# Changing a nanobody against a CdiI immunity protein

The target was a CdiI immunity protein domain-containing protein from Mycobacteriaceae, possibly a single domain of it. Its site lay mainly on two helical stretches that mix charged, polar and small nonpolar side chains.

Target sequence: MSDCPVPYDVEQFFGAYFHQDWPFEADDWQGIVDQYSGSATRTPRQLQTLATHIDELRGSCPDSELPTAMMDMGGFYDPRPEMTYTEWLGHVAERLRHHAATSDDSGASRTL

Starting nanobody: EVQLVESGGGLVQAGGSLRLSCVASGITVDESILAWYRQPPGNERDWVATIMESRPVYADSVKGRFTVSRDNAKNTLYLQMNSLEPEDTATYYCWDVENFIWGQGTLVTVSS

A model of the two together, with the target as the first chain:
């Protein structure tokens, strides 16, 4: 069990979207982040908040502890050896913030 | 109506400093979720920093060099940029996350 404190929204995000069957949902981790961000229920505030909490996690938790923290959350993505967990989490947060900033209704297209 | 007006951009040599201002009307900066983004020439907008609640968070590329602060009396958000690098060249935007309002931007050019 990791000693890293994990905010609830971060735990829910990785457990729900990077579950063990995540490769059936998207071709890569970017696609998973895009699916989360594109849901009709996501707001720019929610995306910014999640991204901020991910940045806080990777800033407070040593990279050596992050693999265990990811497993404890129920996340099944391993960025190694291409990236460290710290680097990957930074890219996840960056992508979430990109989605927050680039959509007029960033919770996905709302069909009326 | 909410408006954000950025200023303070200009030409600076690498290693130099600039302070950007984002003057707000229609909101109060201390009660808002505000962000700085930048758009390098020919690229998409990249996240720089967000201030929400009590603490700002920064993109990895600017940590230790950039500082966000607020002046509630002037209803202004600041971005202090130190140790500027040519890679910091961009149009810098202030963004009201909840109202989805962008300023017009201010150009920062960092020469080598």
């Amino acid at each position: 069990m990791s000693d890293c404190p994990v905010p609830y929204d971060v735990e829910q995000f990785f457990g729900a979207y990077f579950h063990q069957d995540w490769p059936f949902e998207a071709d890569d981790w970017q696609g998973i982040v895009d699916q989360y961000s594109g849901s009709a229920t996501r707001t720019p505030r929610q995306l910014q908040t999640l991204a901020t909490h991910i940045d806080e996690l990777r800033g407070s938790c040593p990279d050596s502890e992050l693999p265990t923290a990811m497993m404890d959350m129920g996340g099944f993505y391993d960025p190694r050896p291409e990236m460290t967990y710290t680097e990957w989490l930074g890219h996840v947060a960056e992508r979430l913030r990109h989605h927050a900033a680039t959509s007029d209704d960033s919770g996905a297209s709302r069909t009326l | 109506e909410v408006q954000l007006v950025e200023s303070g951009g200009g030409l600076v040599q690498a290693g130099g400093s600039l302070r950007l201002s984002c003057v707000a009307s229609g909101i109060t900066v201390d009660e808002s979720i505000l962000a700085w983004y930048r758009q390098p020439p020919g690229n998409e907008r990249d996240w720089v920093a967000t201030i929400m609640e009590s603490r700002p968070v920064y993109a990895d590329s600017v940590k230790g060099r950039f500082t966000v602060s607020r002046d509630n009396a002037k209803n202004t958000l600041y971005l202090q940029m130190n140790s500027l690098e040519p890679e910091d060249t961009a149009t810098y935007y202030c963004w009201d996350v909840e109202n989805f309002i962008w300023g017009q931007g201010t150009l920062v050019t960092v020469s080598s």

Every structure and outcome here is a computed prediction, and none comes from an assay. Numbering runs sequentially along each chain, without an antibody scheme. Residues belong to the binder unless labelled as the target's. The starting nanobody served as the first lead.

## S54P+V97T+F100V

S54 in CDR2 had no steady contact. In CDR3, V97 packed against target P44 and Q48, and F100 against target P44, S103 and D104. The changes were predicted to hurt binding badly. No reliable pose emerged, so the cause was unclear, though two nonpolar contacts around target P44 had been altered together.

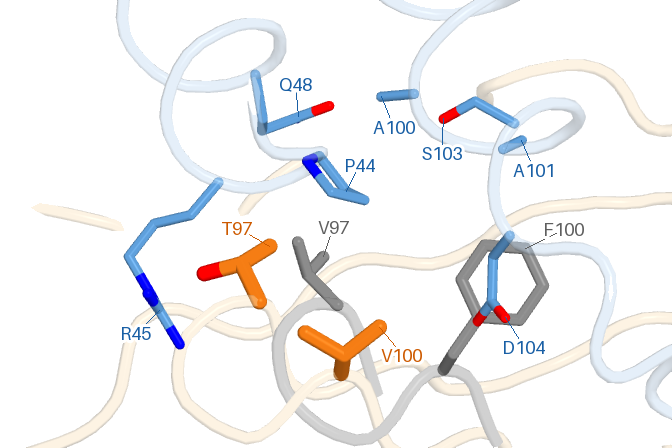
F100V and V97T near target P44, Q48 and S103, with old side chains gray, new ones orange and target residues blue. In every panel, a dashed line is a polar contact in that particular model; the text goes by what most predictions agree on, which may be fewer bonds.

## I33Y+V57Y+F100A

I33 in CDR1 rested on target R45, V57 in CDR2 on target T52, and F100 beside target P44. In predicted binding, this variant was impaired. Its placement was uncertain; the tyrosines may have crowded the interface while alanine gave up the ring's contact area.

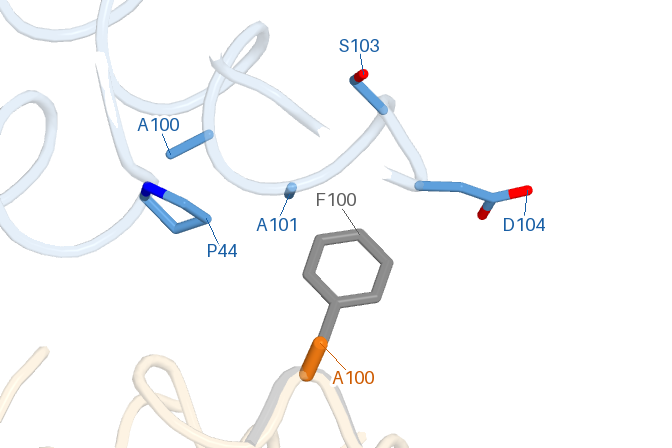
F100A laid onto the lead's pose, near target P44, S103 and D104.

## W95Y+E98D+F100M

All three sat in CDR3: W95 covered target P44, Q48, A100 and A101, E98 formed a salt bridge with target R45, and F100 shared target P44. The trio probably impaired binding severely, according to the prediction. Without a dependable pose, no single change could be blamed.

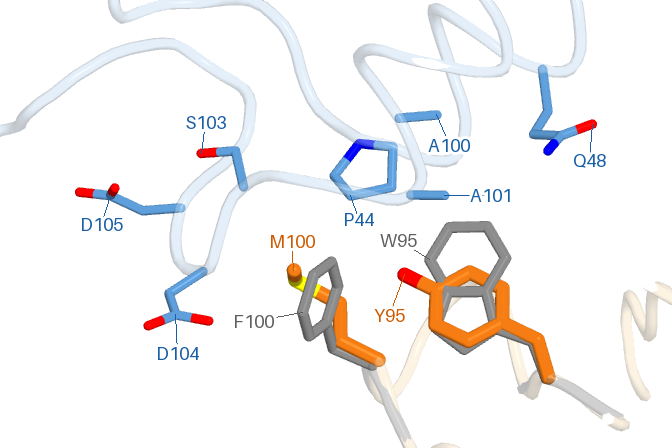
F100M and W95Y laid onto the lead's pose, near target P44, Q48 and A101.

## T50R+V57P+E98D

T50 in CDR2 hydrogen-bonded to target Q48, V57 touched target T52, and E98 paired with target R45. The computed result was a large loss relative to the current lead. The complex was unresolved. Arginine may have been too long for threonine's place, and proline may have distorted CDR2.

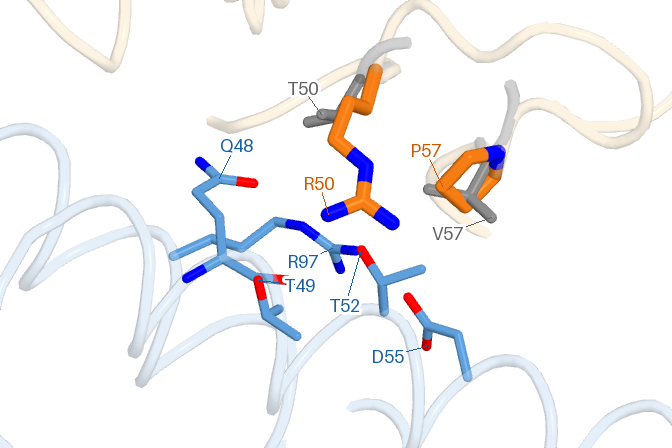
T50R and V57P laid onto the lead's pose, near target Q48 and T52.

## V57A+E98R+F100Y

V57 and F100 provided packing at target T52 and P44, respectively, while E98 countered the charge of target R45. These changes sharply reduced predicted binding. No convincing pose remained, but replacing a salt bridge with two facing arginines was a plausible contributor.

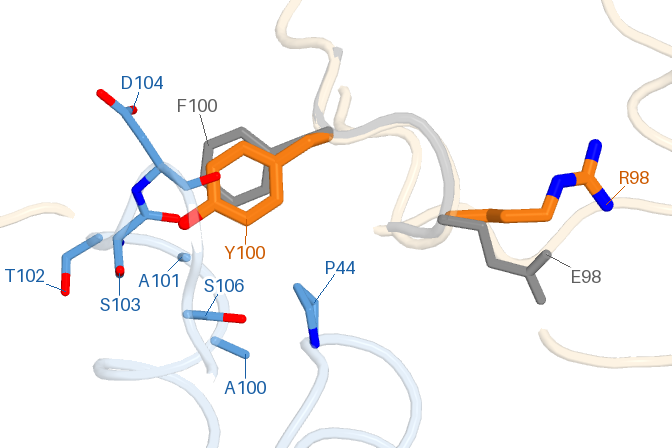
F100Y and E98R laid onto the lead's pose, near target P44, S103 and D104.

## I33P+W95Y+E98Y

I33 and E98 both contacted target R45, and W95 spanned the two helices. This set was expected to hurt binding greatly. The binder could not be placed reliably, perhaps because target R45 lost its acidic partner and had its packing partner altered too.

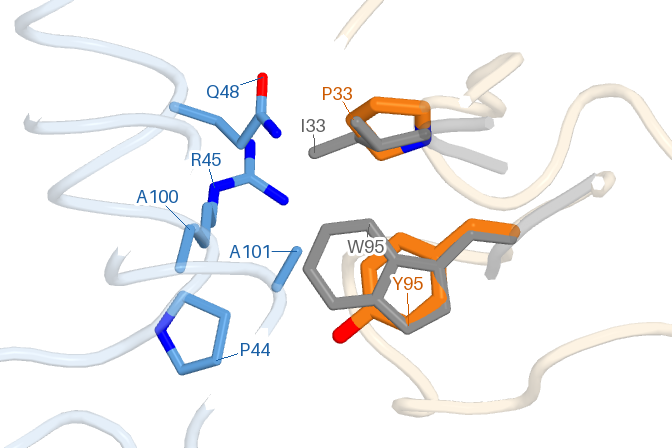
W95Y and I33P laid onto the lead's pose, near target P44, R45 and Q48.

## I33T+V57T+V97D

I33 lay against target R45, V57 against target T52, and V97 against target P44 and Q48. Modelled binding was heavily impaired, with no trustworthy pose. Aspartate was one suspect, since burying a charge against proline costs favorable interactions with water.

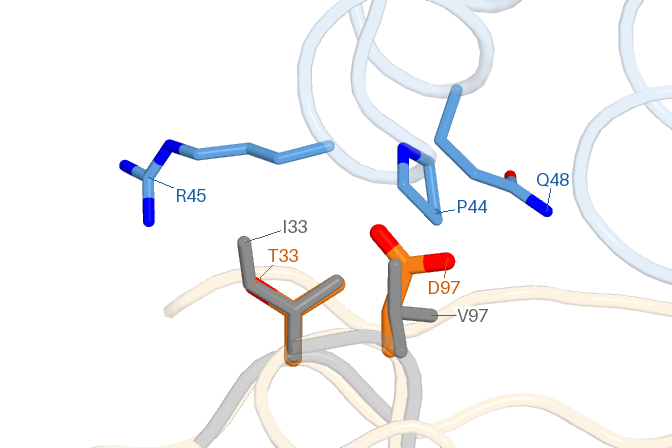
V97D and I33T laid onto the lead's pose, near target P44, R45 and Q48.

## V57K

Only V57, which packed on target T52, was changed. V57K probably weakened binding greatly, the prediction indicated. There was no settled pose to inspect, but this loss belonged to one change. Lysine's charge may have been poorly accommodated against the helix or near target R97.

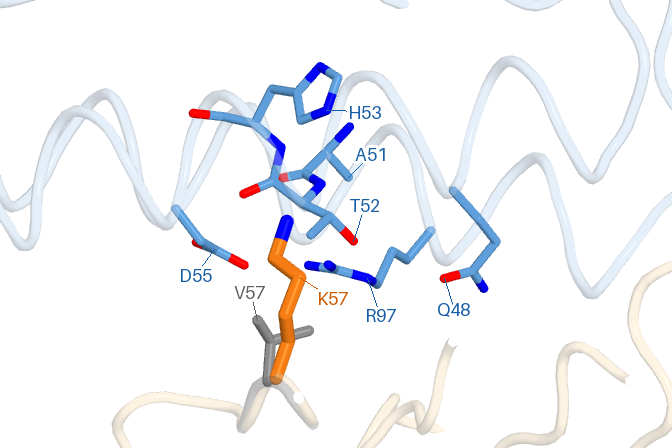
V57K laid onto the lead's pose, near target T52, D55 and R97.

## A59R

A59 in CDR2 had no lasting contact with the target. The predicted result was a gain over the current lead, and A59R was carried forward.

R59 only grazed target E94, while V57 gained packing on target D55 and V97 on target R45. Charge attraction or a small shift in seating may have helped, though so light a contact did not settle the reason.

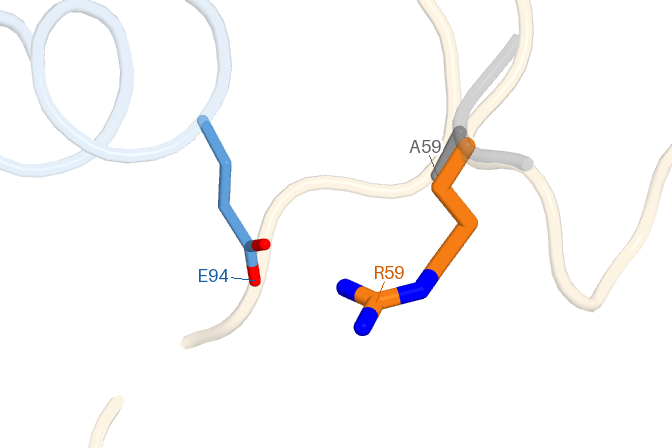
A59R near target E94.

## I33V+V97D+F100V

I33 touched target R45, V97 touched target P44, R45 and Q48, and F100 reached target P44, A101, S103 and D104. The changes cut predicted binding drastically and left the pose undetermined. Two smaller side chains and a new charge plausibly disrupted this cluster.

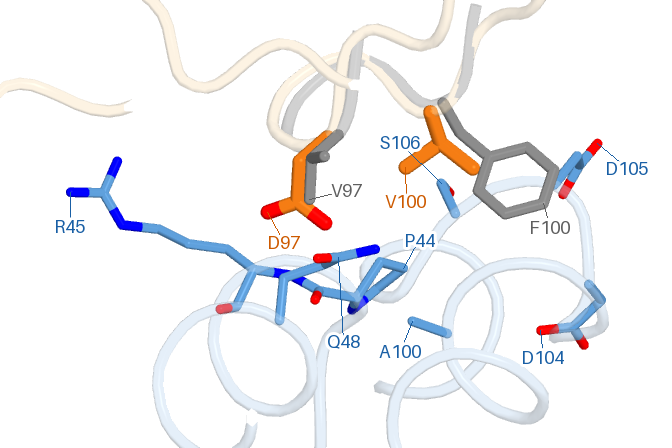
F100V and V97D laid onto the lead's pose, near target P44, R45 and Q48.

## R55H+R59H+V97A

In the current lead, R55 of CDR2 formed a salt bridge with target E56, R59 grazed target E94, and V97 packed on target P44, R45 and Q48. The combination was roughly neutral for predicted binding and was not adopted.

The histidines only brushed those glutamates, A97 kept target R45 alone, and T50 gained packing on target Q48. Neither arginine appeared indispensable, although opposing effects could have cancelled.

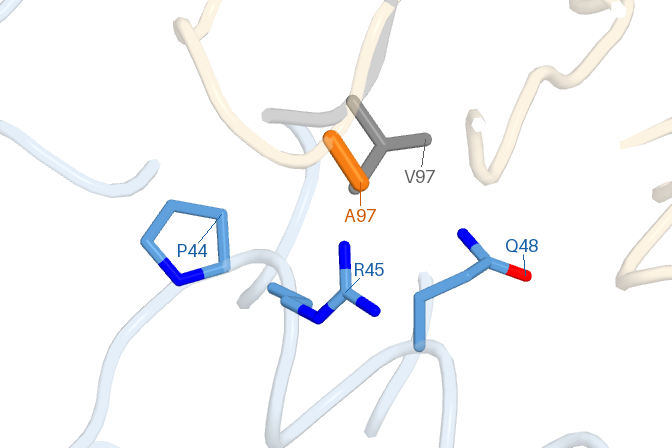
V97A near target P44, R45 and Q48.

## V97T

V97 sat against target P44, R45 and Q48. Computed binding was impaired in this variant. T97 retained only target Q48, and F100 lost target S103. Threonine has nearly valine's shape, so its hydroxyl was the likely problem, especially as the smaller, nonpolar alanine had been tolerated in combination.

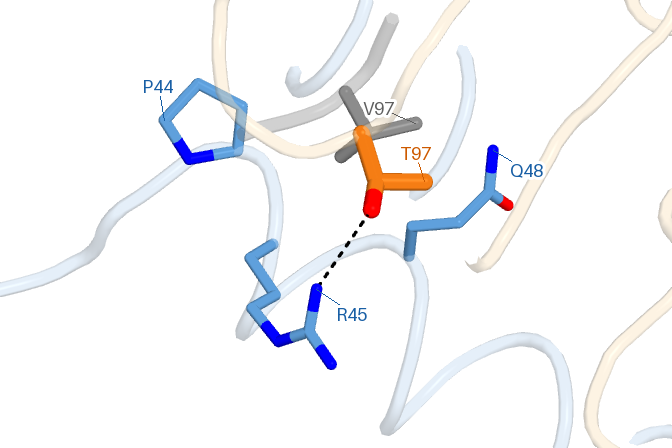
V97T near target P44, R45 and Q48.

## R55H+V97T+F100A

R55 paired with target E56, while V97 and F100 flanked target P44. The model suggested that this set impaired binding. H55 barely reached target E56, T97 touched target R45 and Q48, and A100 had no steady contact. Framework Y37 also lost its hydrogen bond to target Q48. V97T had been harmful alone, so the others' shares were uncertain.

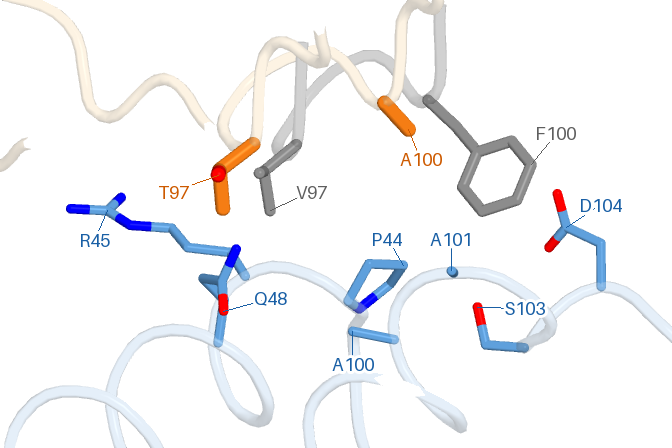
V97T and F100A near target P44, R45, Q48 and A101.

## E31K+I33T+V97T

E31 in CDR1 made no stable contact, whereas I33 and V97 both packed on target R45. The prediction was a steep loss against the current lead, without a credible pose. Added positive charge and reduced nonpolar surface near that arginine may have compounded the cost of V97T.

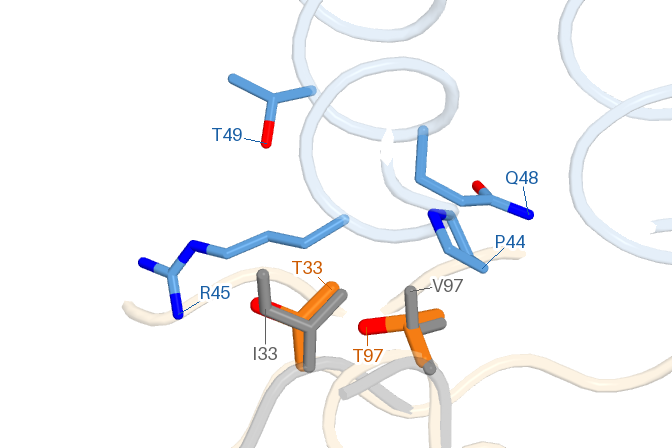
V97T and I33T laid onto the lead's pose, near target P44, R45 and Q48.

## M52I+V57T+W95Q

M52 in CDR2 packed on target T49 and T52, V57 on target T52 and D55, and W95 on target P44, Q48, A100 and A101. Together the changes boosted predicted binding, and this candidate became the current lead.

I52 kept target T52. T57 lightly touched target T52, D55, E56 and R97, and Q95 skimmed target Q48, A100 and A101. These lighter contacts did not explain the gain, but the tryptophan was evidently dispensable here.

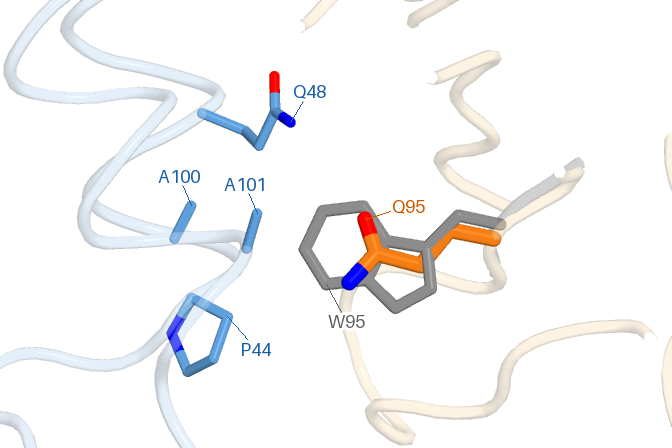
W95Q near target P44, Q48, A100 and A101.

## V97T on the M52I+V57T+W95Q lead

V97 now packed on target P44 and Q48. The change was predicted to hurt binding. T97 again lost target P44, and F100 lost target A101 and T102. Seeing this on two backgrounds strengthened the inference that the position preferred a nonpolar side chain.

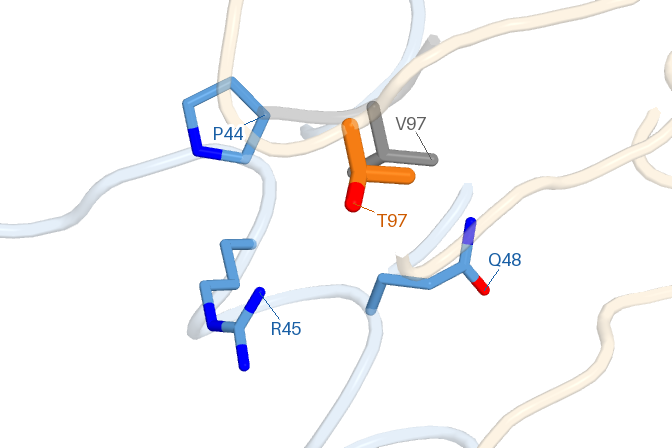
V97T near target P44, R45 and Q48.

## S32D+T57M+E98D

S32 in CDR1 had no steady contact, T57 lightly touched the helix around target T52, and E98 formed a salt bridge with target R45. Predicted binding was greatly improved, and all three changes were kept.

D32 grazed target R45, D98 kept the salt bridge and packed on that arginine, and M57 packed on target T52, D55 and E56. Extra negative charge and a long, uncharged side chain plausibly suited these two patches. None earned individual credit, and E98D had also appeared in losing combinations.

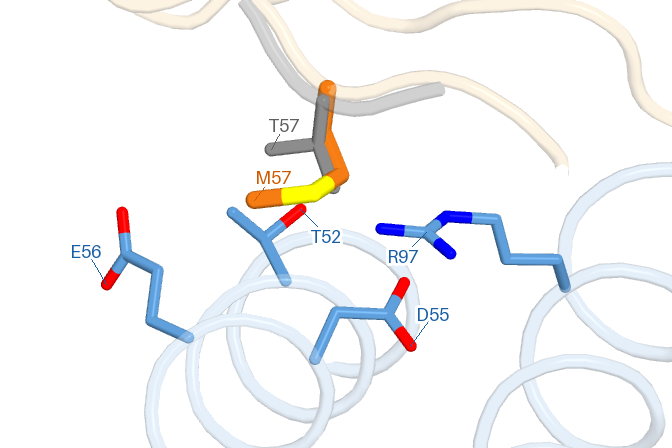
T57M near target T52, D55 and E56.

## What the target wants from a binder

The best design carried S32D+M52I+T57M+A59R+W95Q+E98D across its successive leads, making position 57 a net V57M. It was predicted to bind far better than the start, with a confidently modelled interface.

Final sequence: EVQLVESGGGLVQAGGSLRLSCVASGITVDEDILAWYRQPPGNERDWVATIIESRPMYRDSVKGRFTVSRDNAKNTLYLQMNSLEPEDTATYYCQDVDNFIWGQGTLVTVSS

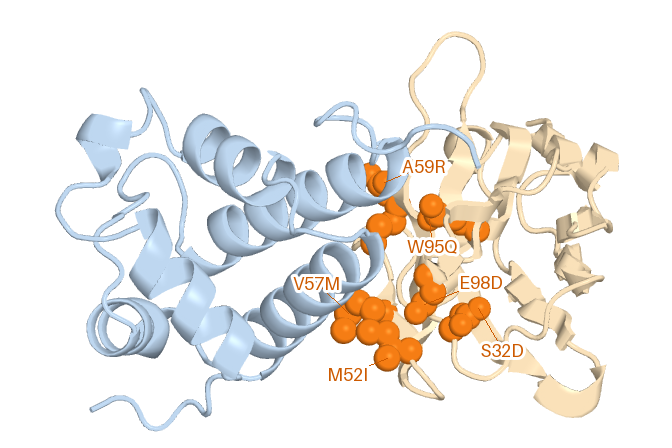
The final complex, with the target pale blue, the binder pale orange and side chains that differ from the start as orange spheres.

The predictions favored nonpolar packing around target P44, supplied by V97 and F100, and an acidic residue at 98 facing target R45, with I33 alongside. Along the helix bearing target T52, they favored uncharged packing from I52 and M57. Arginine at 59 helped on its own, and position 95 did not need an aromatic ring.

The final interface also held hydrogen bonds from Y37 and T50 to target Q48, packing of W47 on target R97 and W102 on target A101, and salt bridges from R55 to target E56 and D60 to target R58. None of these was tested alone.

The clearest things to avoid were threonine at 97 and lysine at 57. Aspartate at 97, losing the acid at 98, and replacing I33, T50 or F100 were also disfavored in the predictions, but only in combinations, so those warnings are less certain.